One arginine sits in the middle of this binding site, its positive charge within reach of acidic, aromatic and aliphatic side chains from the binder at once. It belongs to the ChlI/MoxR AAA lid domain-containing protein, a bacterial target whose sequence here may be one domain of a longer protein. The binder is an antibody Fv, a heavy chain (H) paired with a light chain (L).

Everything said here about structure and binding was computed, not measured.

Target sequence: MTVEDSVLDYVVRIAAESRRSPDLILGASPRAAVHLLRAAKAAAAIDGRDFVTPDDVKSLATPTLRHRLVLKAEAEIEGLDADAVCKRVLARLDVPR

Starting binder: VH: EVQLVQSGAEVKKPGESLRISCKGSGYTFTSYFIEWVRQMPGKGLEWMGDIVLSESDITYSPSFQGHVTISADKSISTAYLQWSSLKASDTAMYYCARLDLGESLEAHYWGQGTLVTVSS VL: DIVMTQTPLSLPVTPGEPASISCKSSQSLYYEILSENALTWYLQKPGQSPQLLIYWDSDRASGVPDRFSGSGSGTDFTLKISRVEAEDVGVYYCQNDYDDPLTFGQGTKLEIK

Here is the predicted structure of the unmutated complex.
């Protein structure tokens, strides 16, 4: 399964950006980046491809990360959940081509 | 080839400062996580924390928060572990490690270790 | 923090005989979207840095002989060596790969009788 360097960088940046989120006590670990990439590889294989795309990573970020984030009380009072925070993290990043 | 080369062994006295290094080569250093692991003499492995070099994002284990400083200089592909005031209890082997996120998720690269001895 | 508990802590084995090491986690390491356990095994041979043996509970790292096998369910994991060789001497560690802090088990020292 082929993964371009730009896609690897995108995976790393998603995890890192989550760790800088103002909505989270605890963001995604380096292991969460490994898990996200493994999920994206599985998605590509199911789709009959031998390469991973940025869209594979983006589409799997929320389901991969939703159980690994710890929200701040302020964010929970505001009505945010882990999925909403994941979407905010993704929106702050440029998707590689 | 991916390599992590750590700085040499250190013998220090309590109260002294110290910075040890982990230099990466054979890959784009800033796109990966560098983790630090302590092994006290005769004891097991302890995860200390990590750094995302491209983003300067640092995570500490609660046991080490406030006791050490993790940092990096991405211009020379080097991560650092630093103490402002060493204690005898800091005597240990310190490893850096990198998780390979490429096509081979099974690869972990470990430095050779830096022995730090703190004694009066 | 996820607590990782290994048994036994010391494992003397006769060469050619099987060995089995247990690792239990204080919470599930099961990653549902992948249907995989986020559990890693390392071997630290005397005087060496740790080396990866098994990742994702059962996947052997590159260059690891097939006499090593991992298995487990959610919280209970086992590393098996079908026939112990002299080169297998060292300390075996399991590690939580599920979430920070990435805690290690206490280690199991494998020795030749």

The arginine is R38. In the starting model, L:E36 and L:D59 form salt bridges with it, while L:L34, L:W56 and H:L105 pack against it. Nearby, the heavy chain covers a patch around V12, P30 and A33, and meets the positive charges of R19, R20 and R31. Binder residues carry the prefix H: or L:, and residues without a prefix are the target's. Numbering is sequential along each chain, not a standard antibody scheme.

Each variant was compared with the reference, the best design so far. Only a variant predicted to bind better replaced it.

### Variant 1: H:F33G

The mutation H:F33G put glycine in CDR-H1. As long as it was included, the binder was predicted to underperform the reference by a wide margin. H:F33 had packed on V12, P30 and A33. The variant's model gave no reliable placement, so its new contacts cannot be read. Glycine has no side chain to fill that space, which probably explains the loss. The reference stayed as it was.

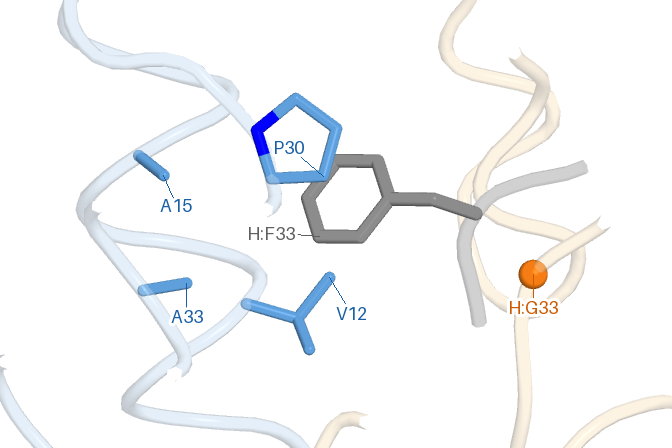
Close-up of H:F33G with target residues V12, A15, P30 and A33; the old side chain is gray, the new one orange and the target blue. The close-ups each come from a single predicted structure, whose polar contacts are dashed; the discussion ignores those that don't recur across predictions.

### Variant 2: H:F33Y + L:Y31R + L:I33T

This variant joined H:F33Y to two CDR-L1 mutations, L:Y31R and L:I33T. Verdict: a binder predicted to be equivalent to the reference, which was kept. H:Y33 still packed on V12 and P30 but lost A33. L:R31 gave up H35 and T64 and packed on R68, a residue of like charge. L:T33 kept its contact with P63, and H:V52 gained one with V12. Tyrosine keeps the aromatic ring of phenylalanine, which may be why the patch stayed largely covered, though the three effects cannot be separated.

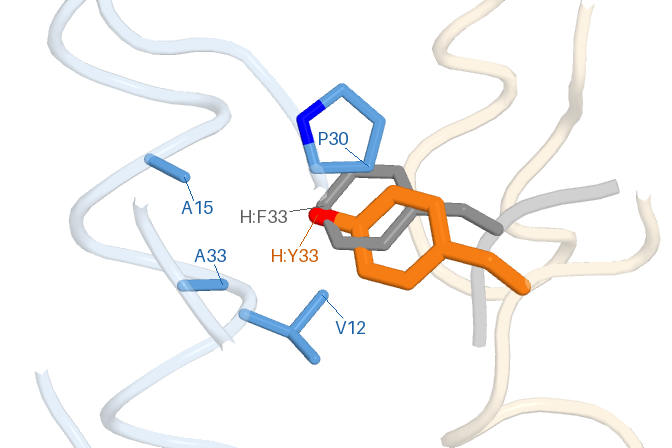
Close-up of H:F33Y with target residues V12, A15, P30 and A33.

### Variant 3: H:T59Y + H:E103W + L:Y31W

Here three aromatic residues went in together: H:T59Y in CDR-H2, H:E103W in CDR-H3 and L:Y31W in CDR-L1. With them, the predicted hold on the target was essentially unchanged, and the reference stayed. H:Y59 exchanged a hydrogen bond to R19 for packing on R19, L26, S29 and P30. H:W103 packed on L37, where H:E103 had made only slight contact with K41. L:W31 kept H35 and T64 and added R68. Meanwhile H:F33 lost V12 and A33, and H:E55 lost A16. The new aromatic contacts were perhaps offset by these losses.

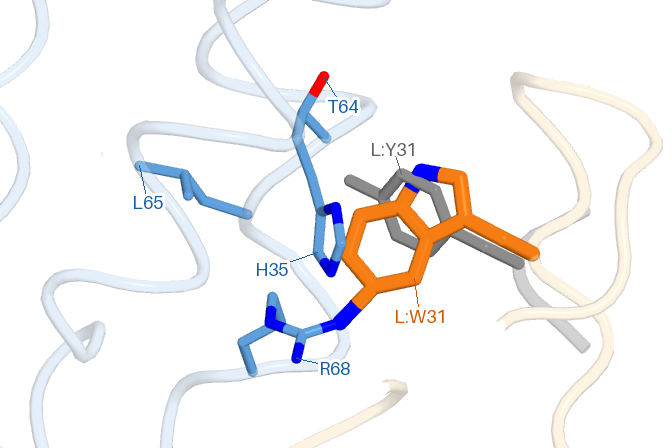
Close-up of L:Y31W with target residues H35, T64, L65 and R68.

### Variant 4: L:L34Y

The mutation L:L34Y placed tyrosine in CDR-L1. Its consequence was weaker predicted binding, and the reference was retained. L:L34 had packed on R38 and A39, whereas the tyrosine variant had no dependable modelled placement. Tyrosine is larger than leucine and carries a polar hydroxyl, so it may not fit the space that leucine filled.

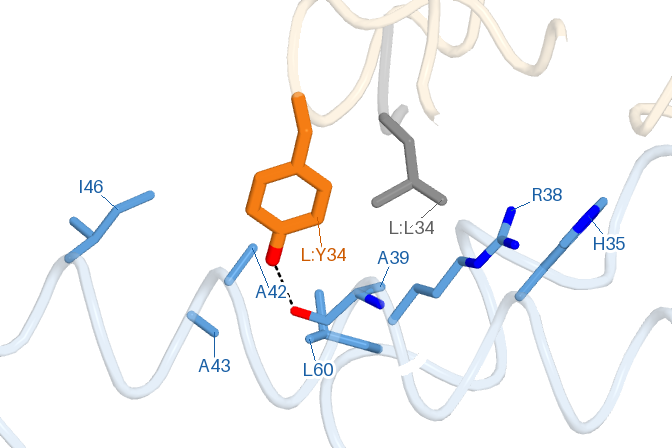
Close-up of L:L34Y with target residues H35, R38, A39, A42, A43, I46 and L60.

### Variant 5: H:F33M + L:I33F + L:A38Y

This variant combined H:F33M in CDR-H1 with L:I33F and L:A38Y in CDR-L1. The predicted outcome was a loss of binding to the target, so the reference did not change. Before, H:F33 had covered V12, P30 and A33, L:I33 had packed on P63, and L:A38 had only grazed H35. None of the three new side chains could be placed with confidence. The contacts therefore do not explain the result, nor show which mutation was responsible.

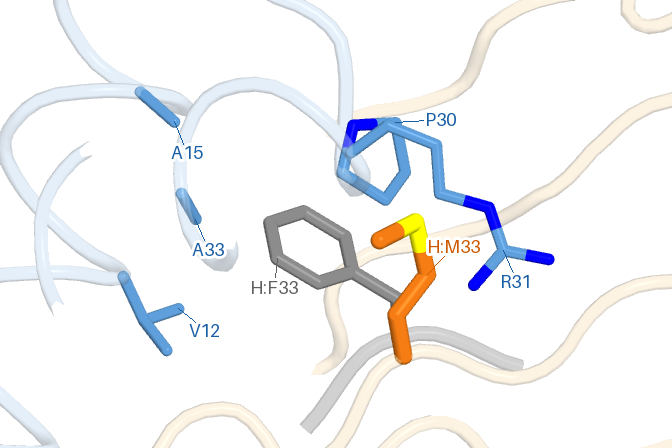
Close-up of H:F33M, laid onto the earlier design's pose, with target residues V12, A15, P30, R31 and A33.

### Variant 6: H:D57R + H:L101M + H:H108E

H:D57R in CDR-H2 was joined by H:L101M and H:H108E in CDR-H3. As long as all three were included, the binder was predicted to track the reference closely, and the reference stayed. H:D57 had formed a salt bridge with R19; H:R57 still packed there, but with like charges close together. H:M101 left V34 for L8 and made a backbone hydrogen bond to K41. H:E108 lost the hydrogen bond to R31 and found no lasting partner.

Elsewhere, H:F33 exchanged A33 for V34, H:V52 gained V12 and H:L105 gained L37, while H:T59 lost its hydrogen bond to R19 and H:L99 its packing on R31. The new contacts may have made up for the reversed charge.

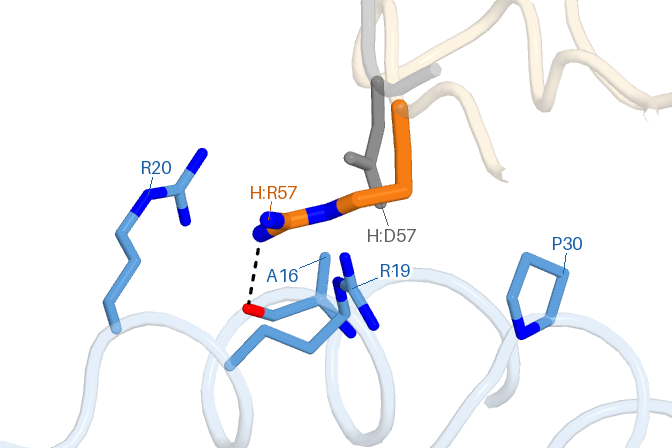
Close-up of H:D57R, with the old binder laid onto the new pose, and target residues A16, R19, R20 and P30.

### Variant 7: H:D57K

H:D57K tested a positive charge at the same CDR-H2 position, this time alone. Verdict: an impaired binder, by prediction, with the reference unchanged. H:D57 had packed on R19 and formed a salt bridge with it. The lysine variant had no trustworthy placement. Lysine cannot form that salt bridge and would be expected to repel R19, which is a likely reason for the loss.

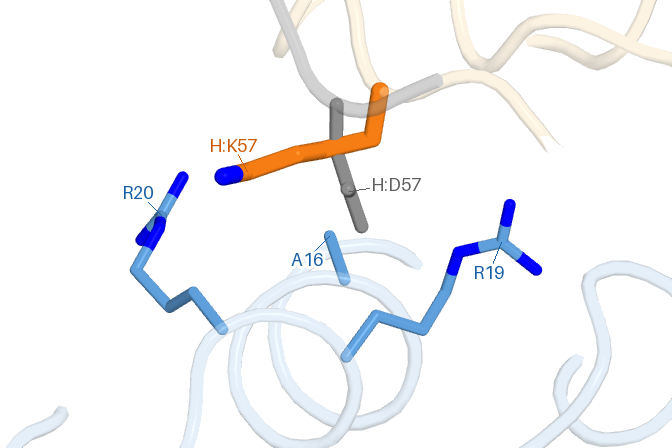
Close-up of H:D57K with target residues A16, R19 and R20.

### Variant 8: L:Y31N

The mutation L:Y31N replaced a CDR-L1 tyrosine with asparagine. With it, the predicted hold on the target tightened, and the variant became the new reference. L:Y31 had packed on H35 and T64; L:N31 instead formed a hydrogen bond to H35. H:V52 gained P30, although H:F33 lost V12 and A33, and H:L99 lost R31. A small, neutral, polar side chain may suit the edge of the site beside H35 better than a large ring.

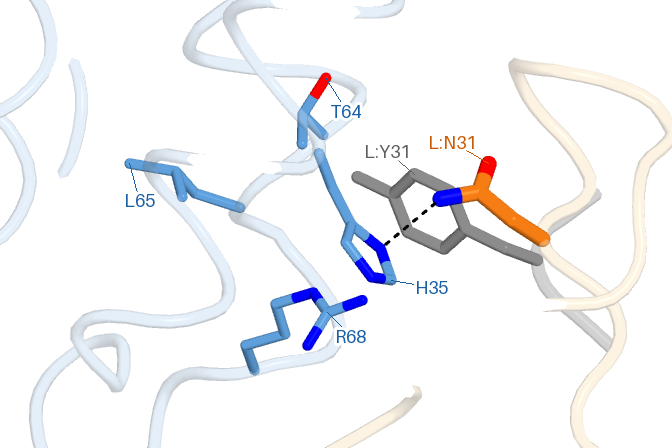
Close-up of L:Y31N with target residues H35, T64, L65 and R68.

### Variant 9: H:F33I + H:D57L + L:I33V

Built on L:N31, this variant added H:F33I, H:D57L and L:I33V. The consequence was stronger predicted binding, and all three mutations were carried forward in the new reference. H:F33, which by now packed on V34, gave way to H:I33 on P30. H:L57 lost the salt bridge with R19 but packed on A15, R19 and P30. L:V33 kept P63.

H:I58 gained a backbone hydrogen bond to R19, and L:D100 a hydrogen bond to S29. A backbone hydrogen bond to K41 passed from H:E103 to H:G102. Leucine's wider nonpolar contact may have outweighed the lost salt bridge, but this variant alone cannot assign the credit.

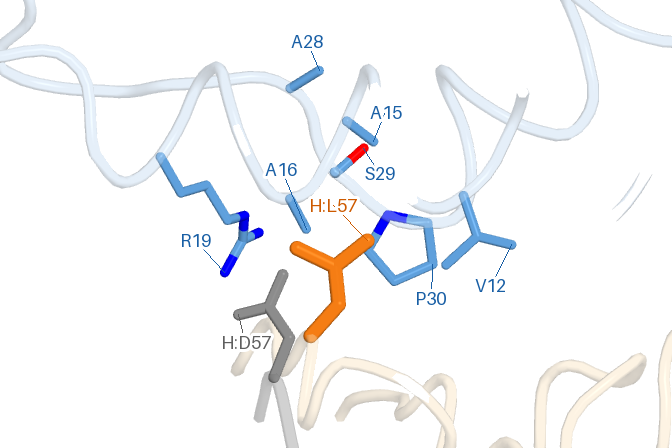
Close-up of H:D57L with target residues V12, A15, A16, R19, A28, S29 and P30.

### Variant 10: H:L57R

H:L57R changed only the new leucine, to arginine. The predicted outcome was a large loss of binding to the target, and the reference kept its leucine. H:L57 had packed on A15, R19 and P30; H:R57 touched only R19, a residue of like charge. H:D50 also lost P30, and H:I58 and H:T59 lost their hydrogen bonds to R19. Charge repulsion, together with the lost nonpolar packing, is the likely cause.

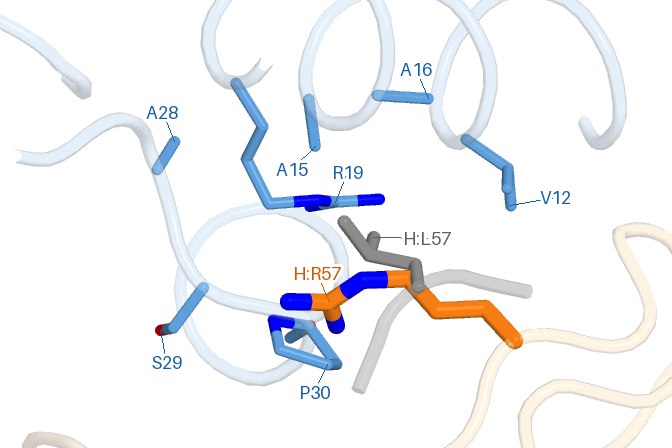
Close-up of H:L57R with target residues V12, A15, A16, R19, A28, S29 and P30.

### Variant 11: H:V52T

H:V52T exchanged valine for threonine in CDR-H2. As long as it was included, the binder was predicted to underperform the reference, which was kept. H:V52 had packed on V12 and P30, while H:T52 kept only V12. H:E55 gained packing on R13. The two side chains are similar in size, so threonine's polar hydroxyl is the probable drawback against this nonpolar pair.

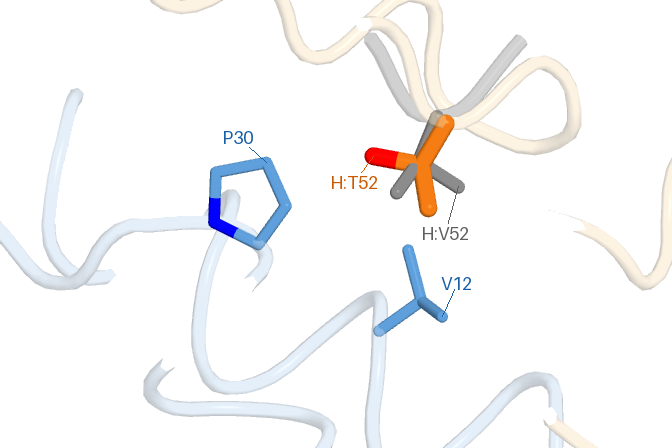
Close-up of H:V52T with target residues V12 and P30.

### Variant 12: L:D97T

L:D97T replaced an acidic residue in CDR-L3 with threonine. Verdict: a binder predicted to be improved, and the mutation was carried into the new reference. L:D97 had packed on R31, formed a salt bridge with it and made a backbone hydrogen bond to H35. L:T97 kept the packing and the backbone bond but lost the salt bridge. The contacts show only a loss here, so they do not explain the gain.

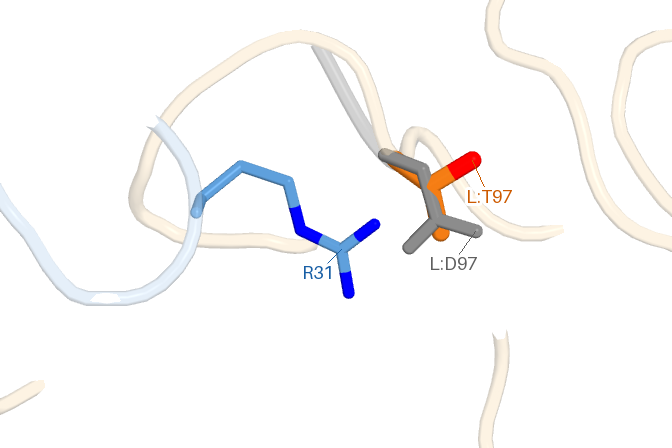
Close-up of L:D97T with target residue R31.

### Variant 13: H:L57S

H:L57S returned to CDR-H2 with a small polar residue. With it, the predicted hold on the target loosened, and the reference was unchanged. H:L57 had packed on R19 and P30, whereas H:S57 made a hydrogen bond to R19. H:S31 gained a hydrogen bond to D9, H:L101 exchanged V34 for a backbone hydrogen bond to K41, and H:L105 gained V34. Against that, H:E55 lost V12 and H:T59 its hydrogen bond to R19. Serine is probably too small and too polar to replace leucine's nonpolar packing.

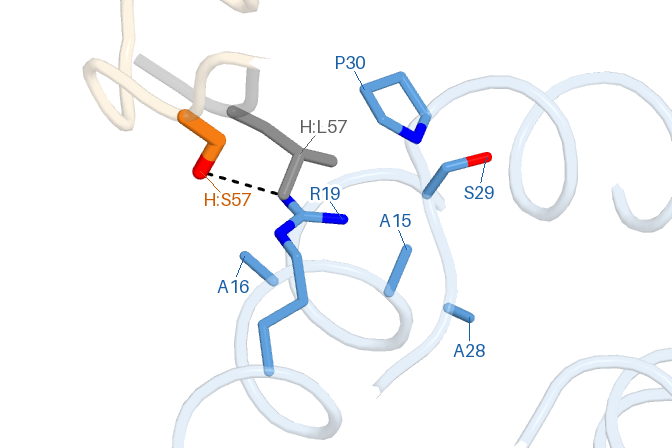
Close-up of H:L57S with target residues A15, A16, R19, A28, S29 and P30.

### Variant 14: H:S31V + H:A107Y + L:N31E

This variant joined H:S31V in CDR-H1, H:A107Y in CDR-H3 and L:N31E in CDR-L1. The consequence was weaker predicted binding, and the reference stayed. H:V31 packed on L8, where H:S31 had made only glancing contact. Position H:107 had no lasting contact before or after. L:E31 kept the hydrogen bond to H35, packed on it and added a salt bridge with R68, while L:V33 gained A39 and T64. The one recorded loss was the salt bridge between H:E106 and R31. On balance the contacts do not account for the result.

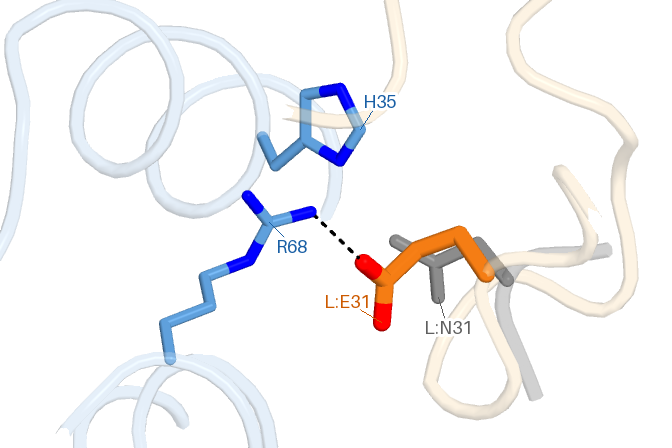
Close-up of L:N31E with target residues H35 and R68.

### Variant 15: H:L105N

H:L105N put a polar side chain in CDR-H3. The predicted outcome was no real change in binding to the target, and the reference was kept. H:L105 had packed on R38. The side chain of H:N105 instead formed hydrogen bonds to the backbone of V34 and to K41, and packed on V34. H:S31 gained a hydrogen bond to D9, and H:Y32 gained L8; H:L101 moved from V34 to L8, and H:L99 lost V34. New polar contacts seem to have balanced the lost nonpolar ones.

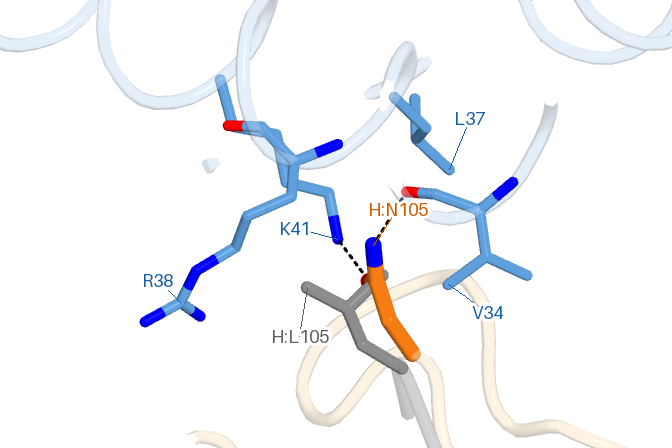
Close-up of H:L105N with target residues V34, L37, R38 and K41.

### Variant 16: L:N31D

L:N31D changed asparagine to aspartate, nearly the same size but negatively charged. As long as it was included, the binder was predicted to underperform the reference. The hydrogen bond to H35 remained. Around R31, H:D50 gained a salt bridge, but H:E35 and H:E106 lost theirs and L:T97 lost its packing. The added charge is the likely source of the trouble, since little else about the side chain changed.

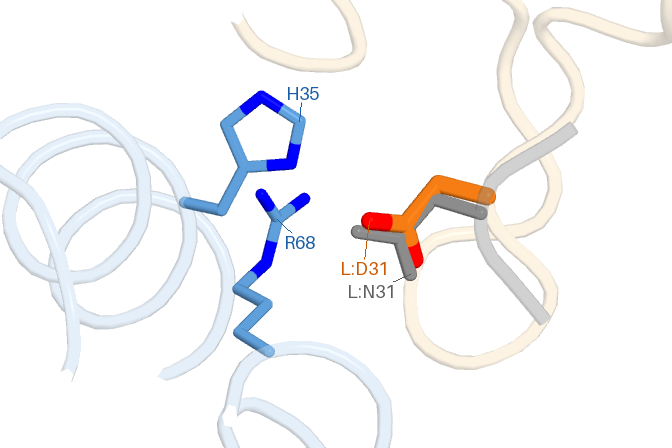
Close-up of L:N31D with target residues H35 and R68.

### The best design

The best design overall was the reference left by L:D97T. It carries H:F33I, H:D57L, L:Y31N, L:I33V and L:D97T, and is predicted to bind far better than the start.

Final binder: VH: EVQLVQSGAEVKKPGESLRISCKGSGYTFTSYIIEWVRQMPGKGLEWMGDIVLSESLITYSPSFQGHVTISADKSISTAYLQWSSLKASDTAMYYCARLDLGESLEAHYWGQGTLVTVSS VL: DIVMTQTPLSLPVTPGEPASISCKSSQSLYNEVLSENALTWYLQKPGQSPQLLIYWDSDRASGVPDRFSGSGSGTDFTLKISRVEAEDVGVYYCQNTYDDPLTFGQGTKLEIK

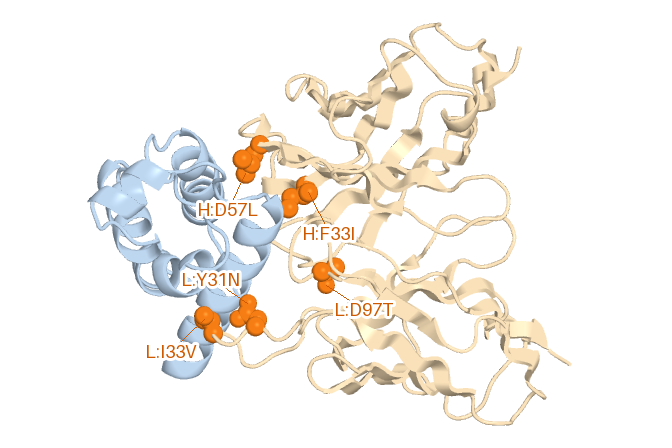
The whole final complex, with the target pale blue, the binder pale orange and the side chains that differ from the start shown as orange spheres.

### What this target wants from a binder

The predictions favor a nonpolar heavy-chain surface over V12 and P30. H:52 should stay valine, since threonine alone was worse. H:57 favors leucine: serine and arginine were each worse in its place, and lysine was worse than the original aspartate. Avoid positive charge there, beside R19, even though arginine was tolerated once in a combination. H:33 needs a real side chain. Glycine was far worse, and isoleucine is in the best design, though it arrived with other mutations.

On the light chain, L:31 favors a small, neutral, polar residue near H35. Aspartate was worse despite keeping the hydrogen bond, and glutamate was part of a worse combination. L:34 favors leucine over tyrosine against R38 and A39. L:97 favors threonine over aspartate, for reasons the contacts leave open. H:105 appears tolerant, with leucine and asparagine predicted to be about equal.

The arginines still call for acidic partners. In the final model L:E36 and L:D59 hold R38, H:E35 and H:E106 hold R31, and H:E55 holds R20. None of these five was mutated, so their importance is inferred from the modelled contacts. Nor is every salt bridge worth keeping: the predictions improved when L:D97 gave one up.